The target was a thioredoxin-like fold domain-containing protein from Geomicrobium, possibly a single domain of the full protein.

Target sequence: MIAELSEQQFNEYERGYVLVVSPFCYTCQIAERFVYEASKVCGIEGSVYKINLQLTKHVAEKEQIMSVPTLLYKDGEHRERLVTMKSVLNVVHWMSAREEEH

The binder was an antibody Fv, with residues numbered sequentially along each chain.

Starting design: VH: QVQLKESGPGLVQPSQTLSLTCTVSGFSPYYYRDNWVRQATGRGLEWMGGVSVIGRTSYNSALKSRLTITRDTSKSQVFLKMHSLQSEDTATYYCARYSLDVDSPFIGMAAWGQGTTVTVSS VL: DIQMTQSPASLSASLGETVTIECRASEDVGDDLAWYQQKPGKSPQLLIYNADNLHTGVPSRFSGSGSGTQYSLKINSLQSEDVASYFCQHQKNSKYTFGGGTKLELK

Folding the sequences together gives this model.
């Protein structure tokens, strides 16, 4: 569904979206579906990835990830995040705003 | 219910540019992706390209070099321009909306126009 | 682009029979697969989305199955109104490629 990045690939990923998830997280599975479907409707599937927090411990520390799921937007050093993903529409609106501003 | 209707010329000459308009009316969800699909007589469906809710386009690789899809959201219209027409471009052209069902997070091309037939004279 | 291969290209069956149409993708398309019905002279209509979900109003005699690169559409107890062409479609990477189609006729 959504492709997973390694820690190195996350560090090299310059601009786009990263869904931060953990294994055995039911709400992460729901969020992944919302983010995936939103990316298809927006036409930005190639700009959306995920990371497994258990395999990317330095990312969690450096990015100050306090909860999962978290949808992170990266643009160089710029960061924005969405921690409440209630629906596909909620994610579409959030992604659309990022695409218009950046 | 969302309704789509294609309009454009019925007959065009080779090497000319095709211009089609898809007009969308009726109630529609916030999130969708509009597409152009064509079908030559007695042939299958060929996806040509589409435009997302935020204006991102994608194209069939075989057509990309001569195809441009644009939109005017204020008029609820989607446009197709295709250059360098040849006889093999004779087909029925459909617009179709790829959207989520209100009650389901599932996505498909659930709304189609009736199609407009374009003949490229030889 | 991902290629979609449908089989058979044409099919004749009797009322009440069960028929199966196959669709193969050149690479893994996940659950991003749909089926469409096109009756003669009409626009296509969505039957199945995400491989196995029935679109609203589609009779329960239709079902979809499969995963990865191999998918099937099944029609149980064929009815006369099922005479149509059927198309699979992948929906991966912002592209929406159709299979070549299967024309279904009554014997």
């Amino acid at each position: 569904m959504i492709a997973e990045l390694s820690e190195q690939q996350f560090n090299e990923y310059e601009r786009g979206y990263v869904l931060v998830v953990s294994p055995f997280c039911y709400t992460c599975q729901i969020a992944e579906r919302f983010v995936y479907e939103a990316s298809k409707v927006c036409g930005i599937e190639g700009s959306v990835y995920k990371i497994n927090l258990q395999l990317t411990k330095h990312v969690a520390e450096k990015e100050q990830i306090m909860s999962v799921p978290t949808l992170l937007y990266k643009d160089g050093e710029h960061r924005e995040r969405l921690v409440t993903m209630k629906s596909v529409l909620n994610v579409v609106h959030w992604m659309s705003a990022r695409e218009e501003e950046h | 219910q969302v309704q789509l209707k294609e309009s454009g010329p019925g007959l065009v000459q080779p090497s000319q540019t095709l211009s089609l308009t898809c007009t969308v009316s009726g109630f529609s969800p916030y999130y969708y992706r509009d597409n152009w699909v064509r079908q030559a007589t007695g042939r299958g469906l060929e996806w040509m390209g589409g435009v997302s809710v935020i204006g991102r386009t994608s194209y069939n690789s075989a057509l990309k070099s001569r195809l441009t899809i644009t939109r005017d959201t204020s008029k609820s219209q989607v446009f197709l321009k295709m250059h360098s027409l040849q006889s093999e471009d004779t087909a029925t052209y459909y617009c179709a909306r790829y959207s989520l069902d209100v009650d389901s997070p599932f996505i498909g091309m659930a709304a189609w126009g009736q199609g407009t037939t374009v003949t490229v004279s030889s | 682009d991902i290629q979609m291969t449908q089989s058979p290209a044409s099919l004749s069956a009797s009322l009440g029979e069960t028929v199966t149409i196959e669709c193969r993708a050149s690479e893994d398309v996940g659950d991003d697969l749909a089926w469409y019905q096109q009756k003669p002279g009409k626009s296509p209509q969505l039957l199945i989305y995400n491989a196995d979900n029935l679109h609203t109003g589609v009779p329960s005699r239709f079902s979809g199955s499969g995963s990865g690169t191999q998918y099937s559409l099944k029609i149980n107890s064929l009815q006369s109104e099922d005479v149509a062409s059927y198309f699979c479609q992948h929906q991966k990477n912002s592209k929406y490629t159709f299979g070549g189609g299967t024309k279904l006729e009554l014997k």

The site on the target took in a helical stretch from Arg33 to Cys42, the following loop through Glu45, a second helical stretch from Val88 to Glu99, and Met1. All the structures and effects we will discuss were computed, and none was confirmed by experiment.

## Step 1: Heavy-chain 53, light-chain 32

We began with heavy-chain Val53→Ile + light-chain Asp32→Asn. The valine rested against target Val41 and Cys42, while the aspartate hydrogen-bonded to Tyr36 and formed a salt bridge with Lys40. The pair was predicted to diminish binding sharply, and no reliable complex emerged. Either the added bulk or the lost charge could have been responsible.

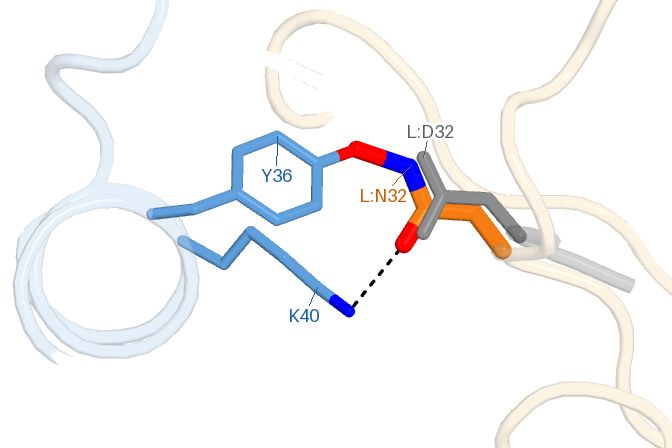
Light-chain Asp32→Asn beside target Tyr36 and Lys40, with the old side chain gray, the new one orange and target residues blue. The close-ups each come from a single predicted structure, whose polar contacts are dashed; the text follows the consensus of the predictions, so the two can differ.

## Step 2: Light-chain 32

Light-chain Asp32→Glu lengthened that same partner of Tyr36 and Lys40. Predicted binding was essentially unchanged, so aspartate stayed. Glutamate preserved the hydrogen bond and salt bridge, suggesting that either acid could serve the target's lysine.

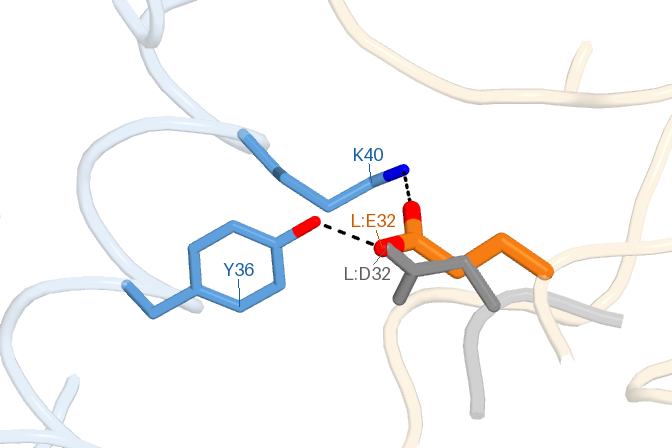
Light-chain Asp32→Glu with target Tyr36 and Lys40.

## Step 3: Heavy-chain 105, light-chain 94

Next came heavy-chain Pro105→Gln + light-chain Ser94→Arg. The proline only grazed target Arg33, Glu37 and Val88, whereas the serine hydrogen-bonded to Glu45 through both backbone and side chain. Together they were predicted to diminish binding greatly, leaving the pose uncertain. Arginine may have been too large despite its complementary charge, or the heavy-chain loop may have needed proline's rigidity.

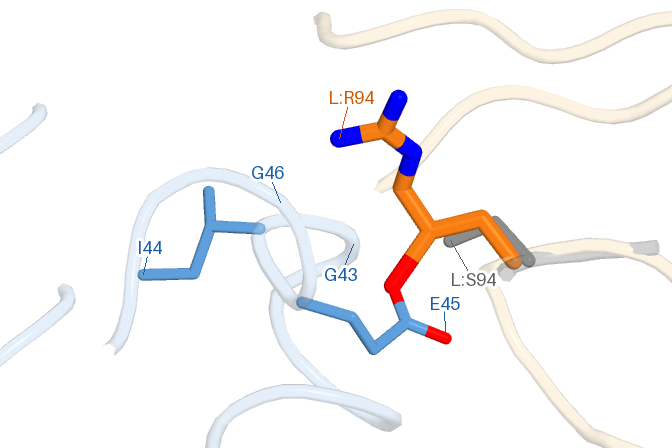
Light-chain Ser94→Arg beside the target loop from Gly43 to Gly46.

## Step 4: Light-chain 30 and 50

Light-chain Gly30→Asp + Asn50→Trp replaced residues with no consistent hold on the target. This was predicted to boost binding and became the best design so far. Tryptophan lay against target Met1, Arg33, Tyr36 and Glu37 and hydrogen-bonded to Glu37, as heavy-chain Tyr98 now also did. The aspartate merely brushed Met1. The broad indole ring looked the likelier contributor, though this step could not separate the two.

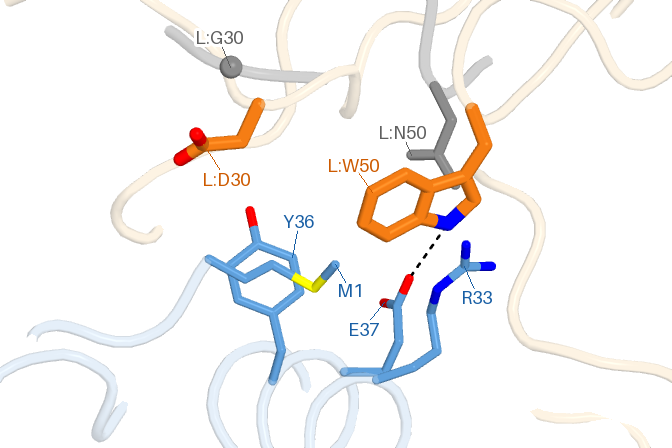
Light-chain Gly30→Asp + Asn50→Trp with target Met1, Arg33, Tyr36 and Glu37.

## Step 5: Heavy-chain 53 and 106

On that new background came heavy-chain Val53→Ala + Phe106→Tyr. The valine touched target Val41 and Cys42, with a backbone hydrogen bond to Val41, and the phenylalanine leaned on Glu37. The combination was predicted to diminish binding severely, and no dependable pose was found. Perhaps tyrosine's hydroxyl was hard to accommodate, but neither substitution could be blamed individually.

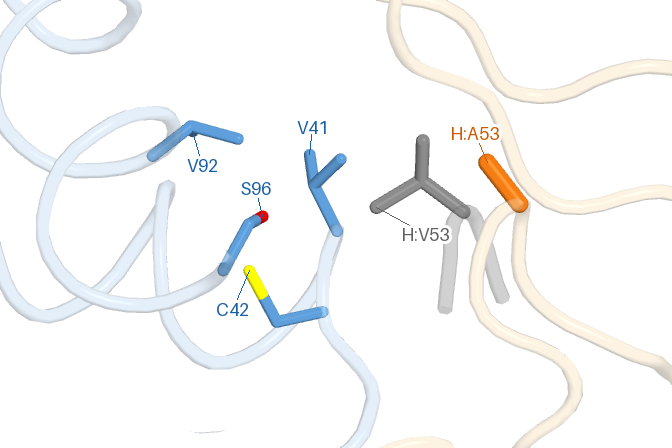
Heavy-chain Val53→Ala among target Val41, Cys42, Val92 and Ser96.

## Step 6: Heavy-chain 98 and 107

In heavy-chain Tyr98→Leu + Ile107→Val, the tyrosine had been hydrogen-bonding to target Glu37 and Lys40, while the isoleucine had no regular partner on the target. The pair was predicted to boost binding, and both were carried forward. Neither new residue made a lasting target contact. Elsewhere, heavy-chain Arg56 settled against Ile44 and Val53 drew away from Val41 and Cys42. These contacts did not explain the gain.

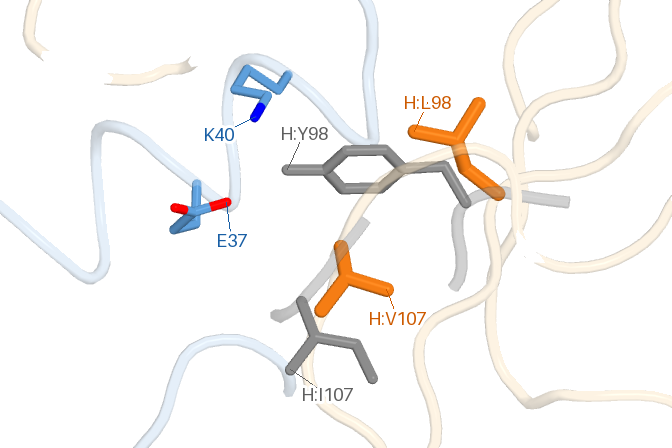
Heavy-chain Tyr98→Leu + Ile107→Val with target Glu37 and Lys40.

## Step 7: Heavy-chain 106

Heavy-chain Phe106→Leu exchanged a ring that now lay across target Lys40 and Val41. Even this hydrophobic replacement was predicted to diminish binding greatly. Leucine still reached Val41 but lost Lys40, so the flat ring probably covered the lysine's hydrocarbon stem in a way leucine could not.

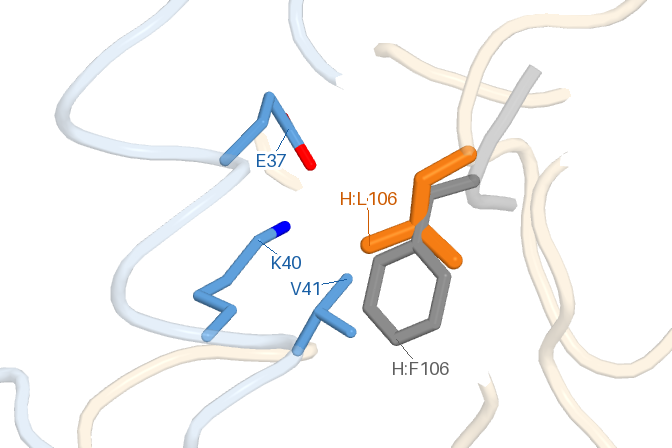
Heavy-chain Phe106→Leu near target Glu37, Lys40 and Val41.

## Step 8: Light-chain 94

Light-chain Ser94→Phe altered the residue hydrogen-bonded to target Glu45. It was predicted to diminish binding steeply, with no trustworthy pose. Phenylalanine has no hydroxyl to offer the carboxylate and, like arginine earlier, may have crowded the target loop.

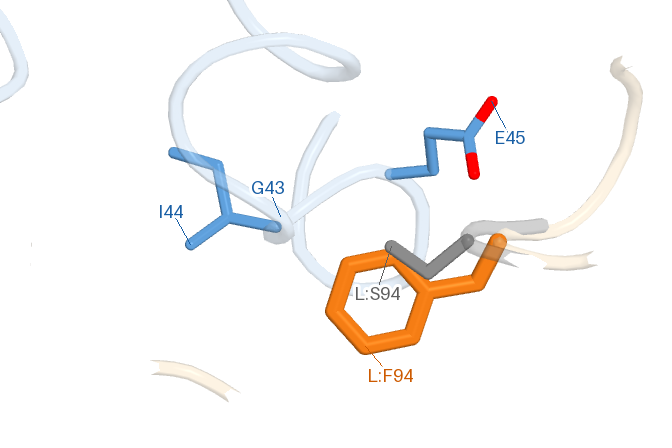
Light-chain Ser94→Phe beside target Gly43, Ile44 and Glu45.

## Step 9: Heavy-chain 30 and 106

Heavy-chain Tyr30→Trp + Phe106→Asn changed a tyrosine without steady target contact and the ring covering Lys40 and Val41. The design was predicted to diminish binding by a wide margin. Tryptophan reached target Leu89, and asparagine hydrogen-bonded to target Arg33, but the ring's packing was gone. Given the leucine result, that loss was a plausible cause, although the tryptophan might have contributed.

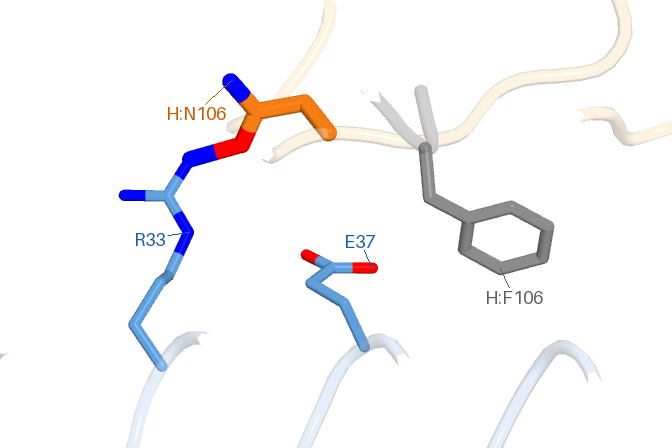
Heavy-chain Phe106→Asn with target Arg33 and Glu37, the old binder laid onto the new pose.

## Step 10: Heavy-chain 52

Heavy-chain Ser52→Asn enlarged a residue that sat against target Cys42 and hydrogen-bonded to its backbone. The substitution was predicted to diminish binding drastically, and the complex could not be modelled with confidence. Asparagine can also donate hydrogen bonds, so the difficulty was probably size or geometry.

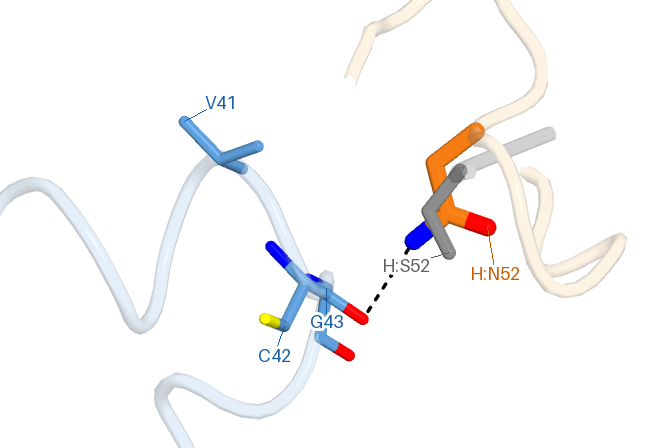
Heavy-chain Ser52→Asn beside target Val41, Cys42 and Gly43.

## Step 11: Light-chain 32

Light-chain Asp32→Pro returned to the acid that engaged target Tyr36 and Lys40. Proline was predicted to diminish binding greatly and gave no settled pose. It could supply neither the side-chain hydrogen bond nor the salt bridge that glutamate had preserved, and it may also have distorted the loop.

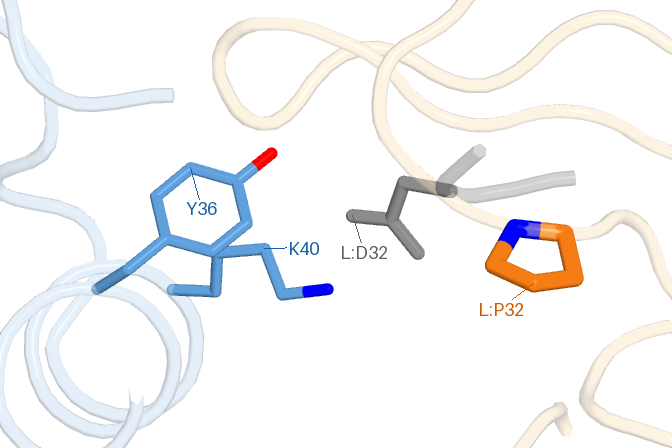
Light-chain Asp32→Pro with target Tyr36 and Lys40.

## Step 12: Heavy-chain 52

With heavy-chain Ser52→Glu, an acid replaced the hydroxyl bonded to the backbone of target Cys42. This was predicted to diminish binding sharply, again without a credible complex. Taken with asparagine, it suggested that only a small side chain fitted so close to the target's backbone.

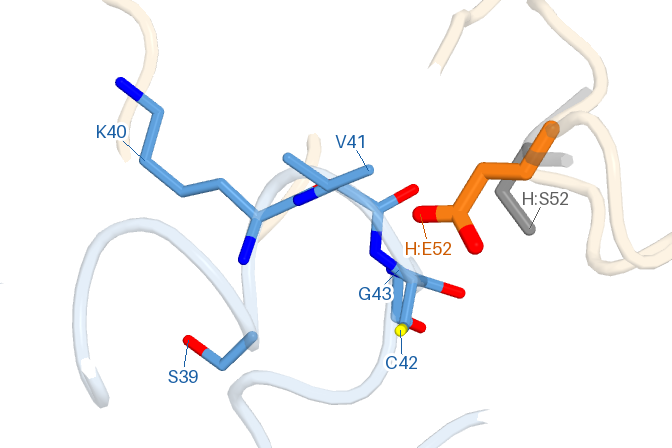
Heavy-chain Ser52→Glu near target Ser39 to Gly43, the variant laid onto the earlier design's pose.

## Step 13: Heavy-chain 31

Heavy-chain Tyr31→Val shrank a residue that touched target Val41, Leu89 and Val92 and hydrogen-bonded to His93. Predicted binding stayed about level, and tyrosine was retained. Valine lost His93 but kept the hydrophobic partners, while heavy-chain Val53 regained Val41 and Cys42. Nonpolar packing seemed to matter more here than the hydroxyl.

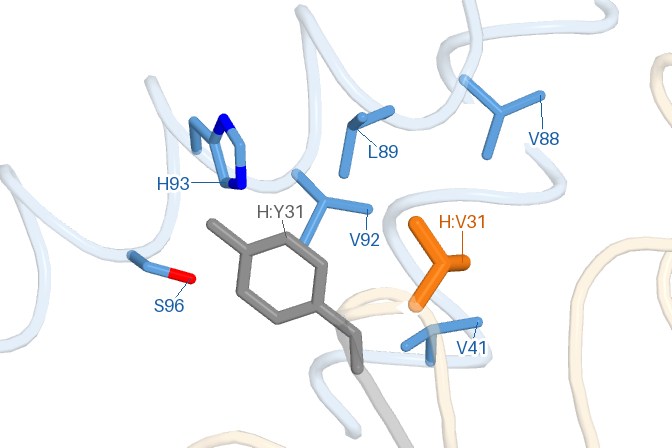
Heavy-chain Tyr31→Val facing target Val41, Val88, Leu89, Val92, His93 and Ser96.

## Step 14: Heavy-chain 53

Heavy-chain Val53→Ala now came alone, at a point when the valine scarcely reached target Val41. It was predicted to boost binding and gave a new best design so far. Alanine nestled against Val41 and restored the backbone-to-backbone hydrogen bond, probably because a smaller side chain allowed a closer approach. That cast suspicion on Phe106→Tyr in step 5, although the background had since changed.

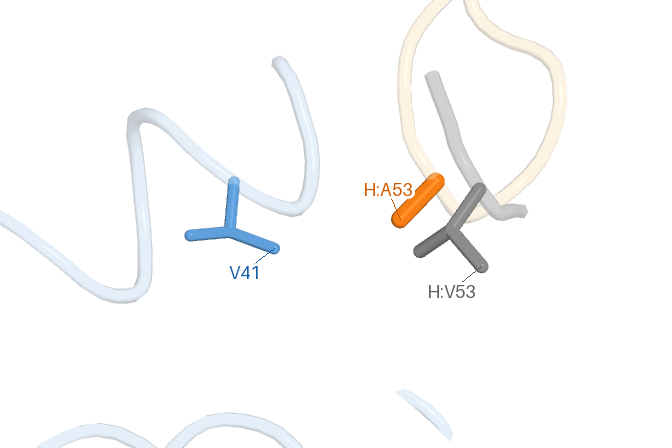
Heavy-chain Val53→Ala beside target Val41.

## Step 15: Light-chain 50

Light-chain Trp50→Asn put the original residue back in place of the ring resting on target Arg33 and Glu37. Reverting was predicted to diminish binding greatly. Asparagine only skimmed Glu37 and Lys40, and heavy-chain Arg33 and Ala53 lost their hydrogen bonds to the target's backbone. This supported tryptophan as the main contributor in step 4, perhaps steadying the whole interface.

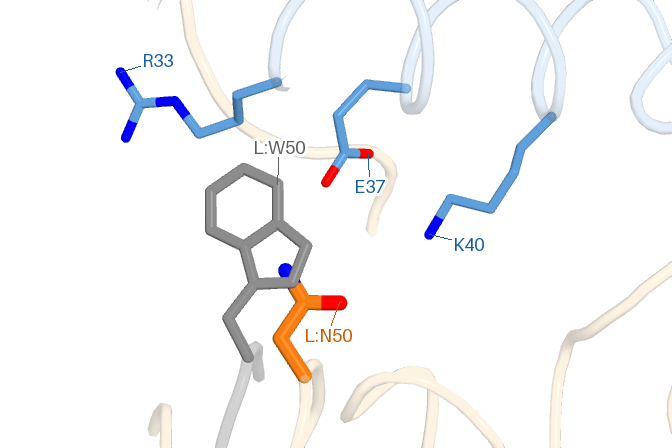
Light-chain Trp50→Asn with target Arg33, Glu37 and Lys40.

## Step 16: Heavy-chain 100, light-chain 94

Heavy-chain Leu100→Val + light-chain Ser94→Phe changed a leucine spanning target Val41, Val88, Leu89 and Val92, and the serine bonded to Glu45. The pair was predicted to diminish binding severely. The shorter valine reached only Val88 and Leu89, and phenylalanine touched Glu45 without hydrogen-bonding. Since Ser94→Phe alone had already fared badly, the valine's share remained unclear.

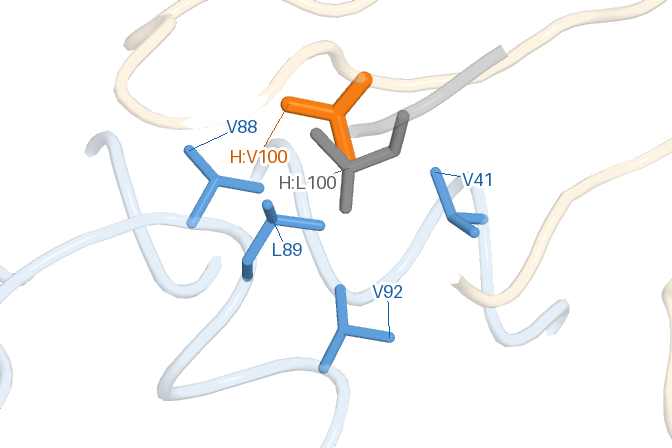
Heavy-chain Leu100→Val facing target Val41, Val88, Leu89 and Val92.

## Step 17: Heavy-chain 30

Heavy-chain Tyr30→Thr replaced a ring that by now rested on target Leu89. Threonine was predicted to boost binding and was kept. It touched the same leucine, so the contacts offered no explanation, though a compact side chain may have fitted more easily.

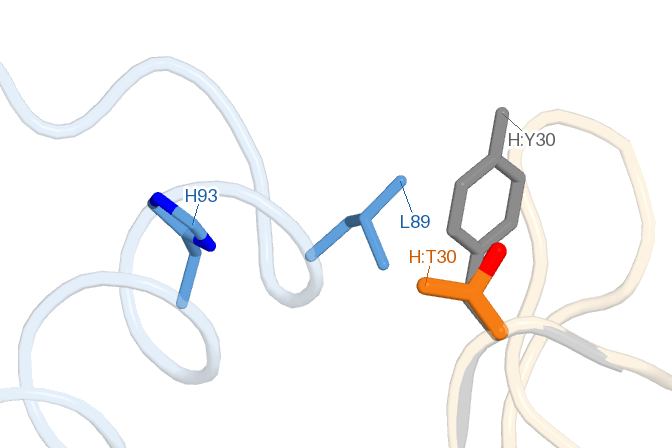
Heavy-chain Tyr30→Thr near target Leu89 and His93.

## What this target wants

That last design was the best overall, with a confidently modelled interface and far stronger predicted binding than the start. It carried heavy-chain Tyr30→Thr + Val53→Ala + Tyr98→Leu + Ile107→Val and light-chain Gly30→Asp + Asn50→Trp.

Final design: VH: QVQLKESGPGLVQPSQTLSLTCTVSGFSPTYYRDNWVRQATGRGLEWMGGVSAIGRTSYNSALKSRLTITRDTSKSQVFLKMHSLQSEDTATYYCARLSLDVDSPFVGMAAWGQGTTVTVSS VL: DIQMTQSPASLSASLGETVTIECRASEDVDDDLAWYQQKPGKSPQLLIYWADNLHTGVPSRFSGSGSGTQYSLKINSLQSEDVASYFCQHQKNSKYTFGGGTKLELK

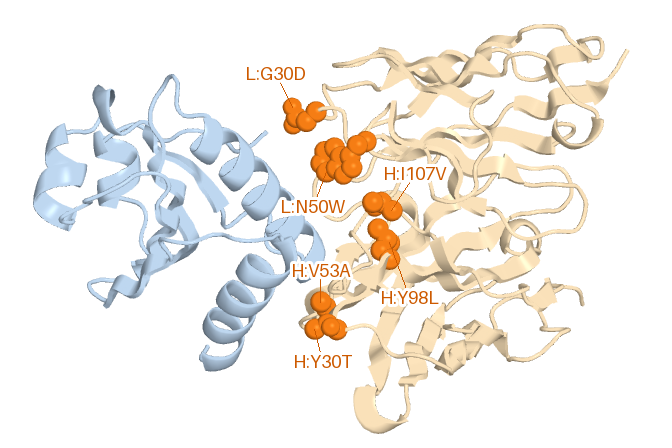
The whole final complex, with the target pale blue, the binder pale orange and side chains differing from the start as orange spheres.

Along the target's first helical stretch, the predictions favored aromatic rings: light-chain Trp50 over Arg33, Tyr36 and Glu37, and heavy-chain Phe106 over Lys40 and Val41. They also favored an acid at light-chain 32, facing Tyr36 and Lys40.

Where that helix ran into the loop, they favored small residues: heavy-chain Ala53 and Ser52 bonding to the backbone of Val41 and Cys42, and light-chain Ser94 bonding to Glu45. The hydrophobic patch around target Val88, Leu89 and Val92 was covered by heavy-chain Leu100 and Tyr31, where valine also served, with Thr30 alongside. Heavy-chain Ile54 and Arg56 met target Glu99, but their importance went untested.

The changes to avoid, on these predictions, were enlarging either serine, removing either of the two key rings, and putting proline in place of the light-chain acid at 32.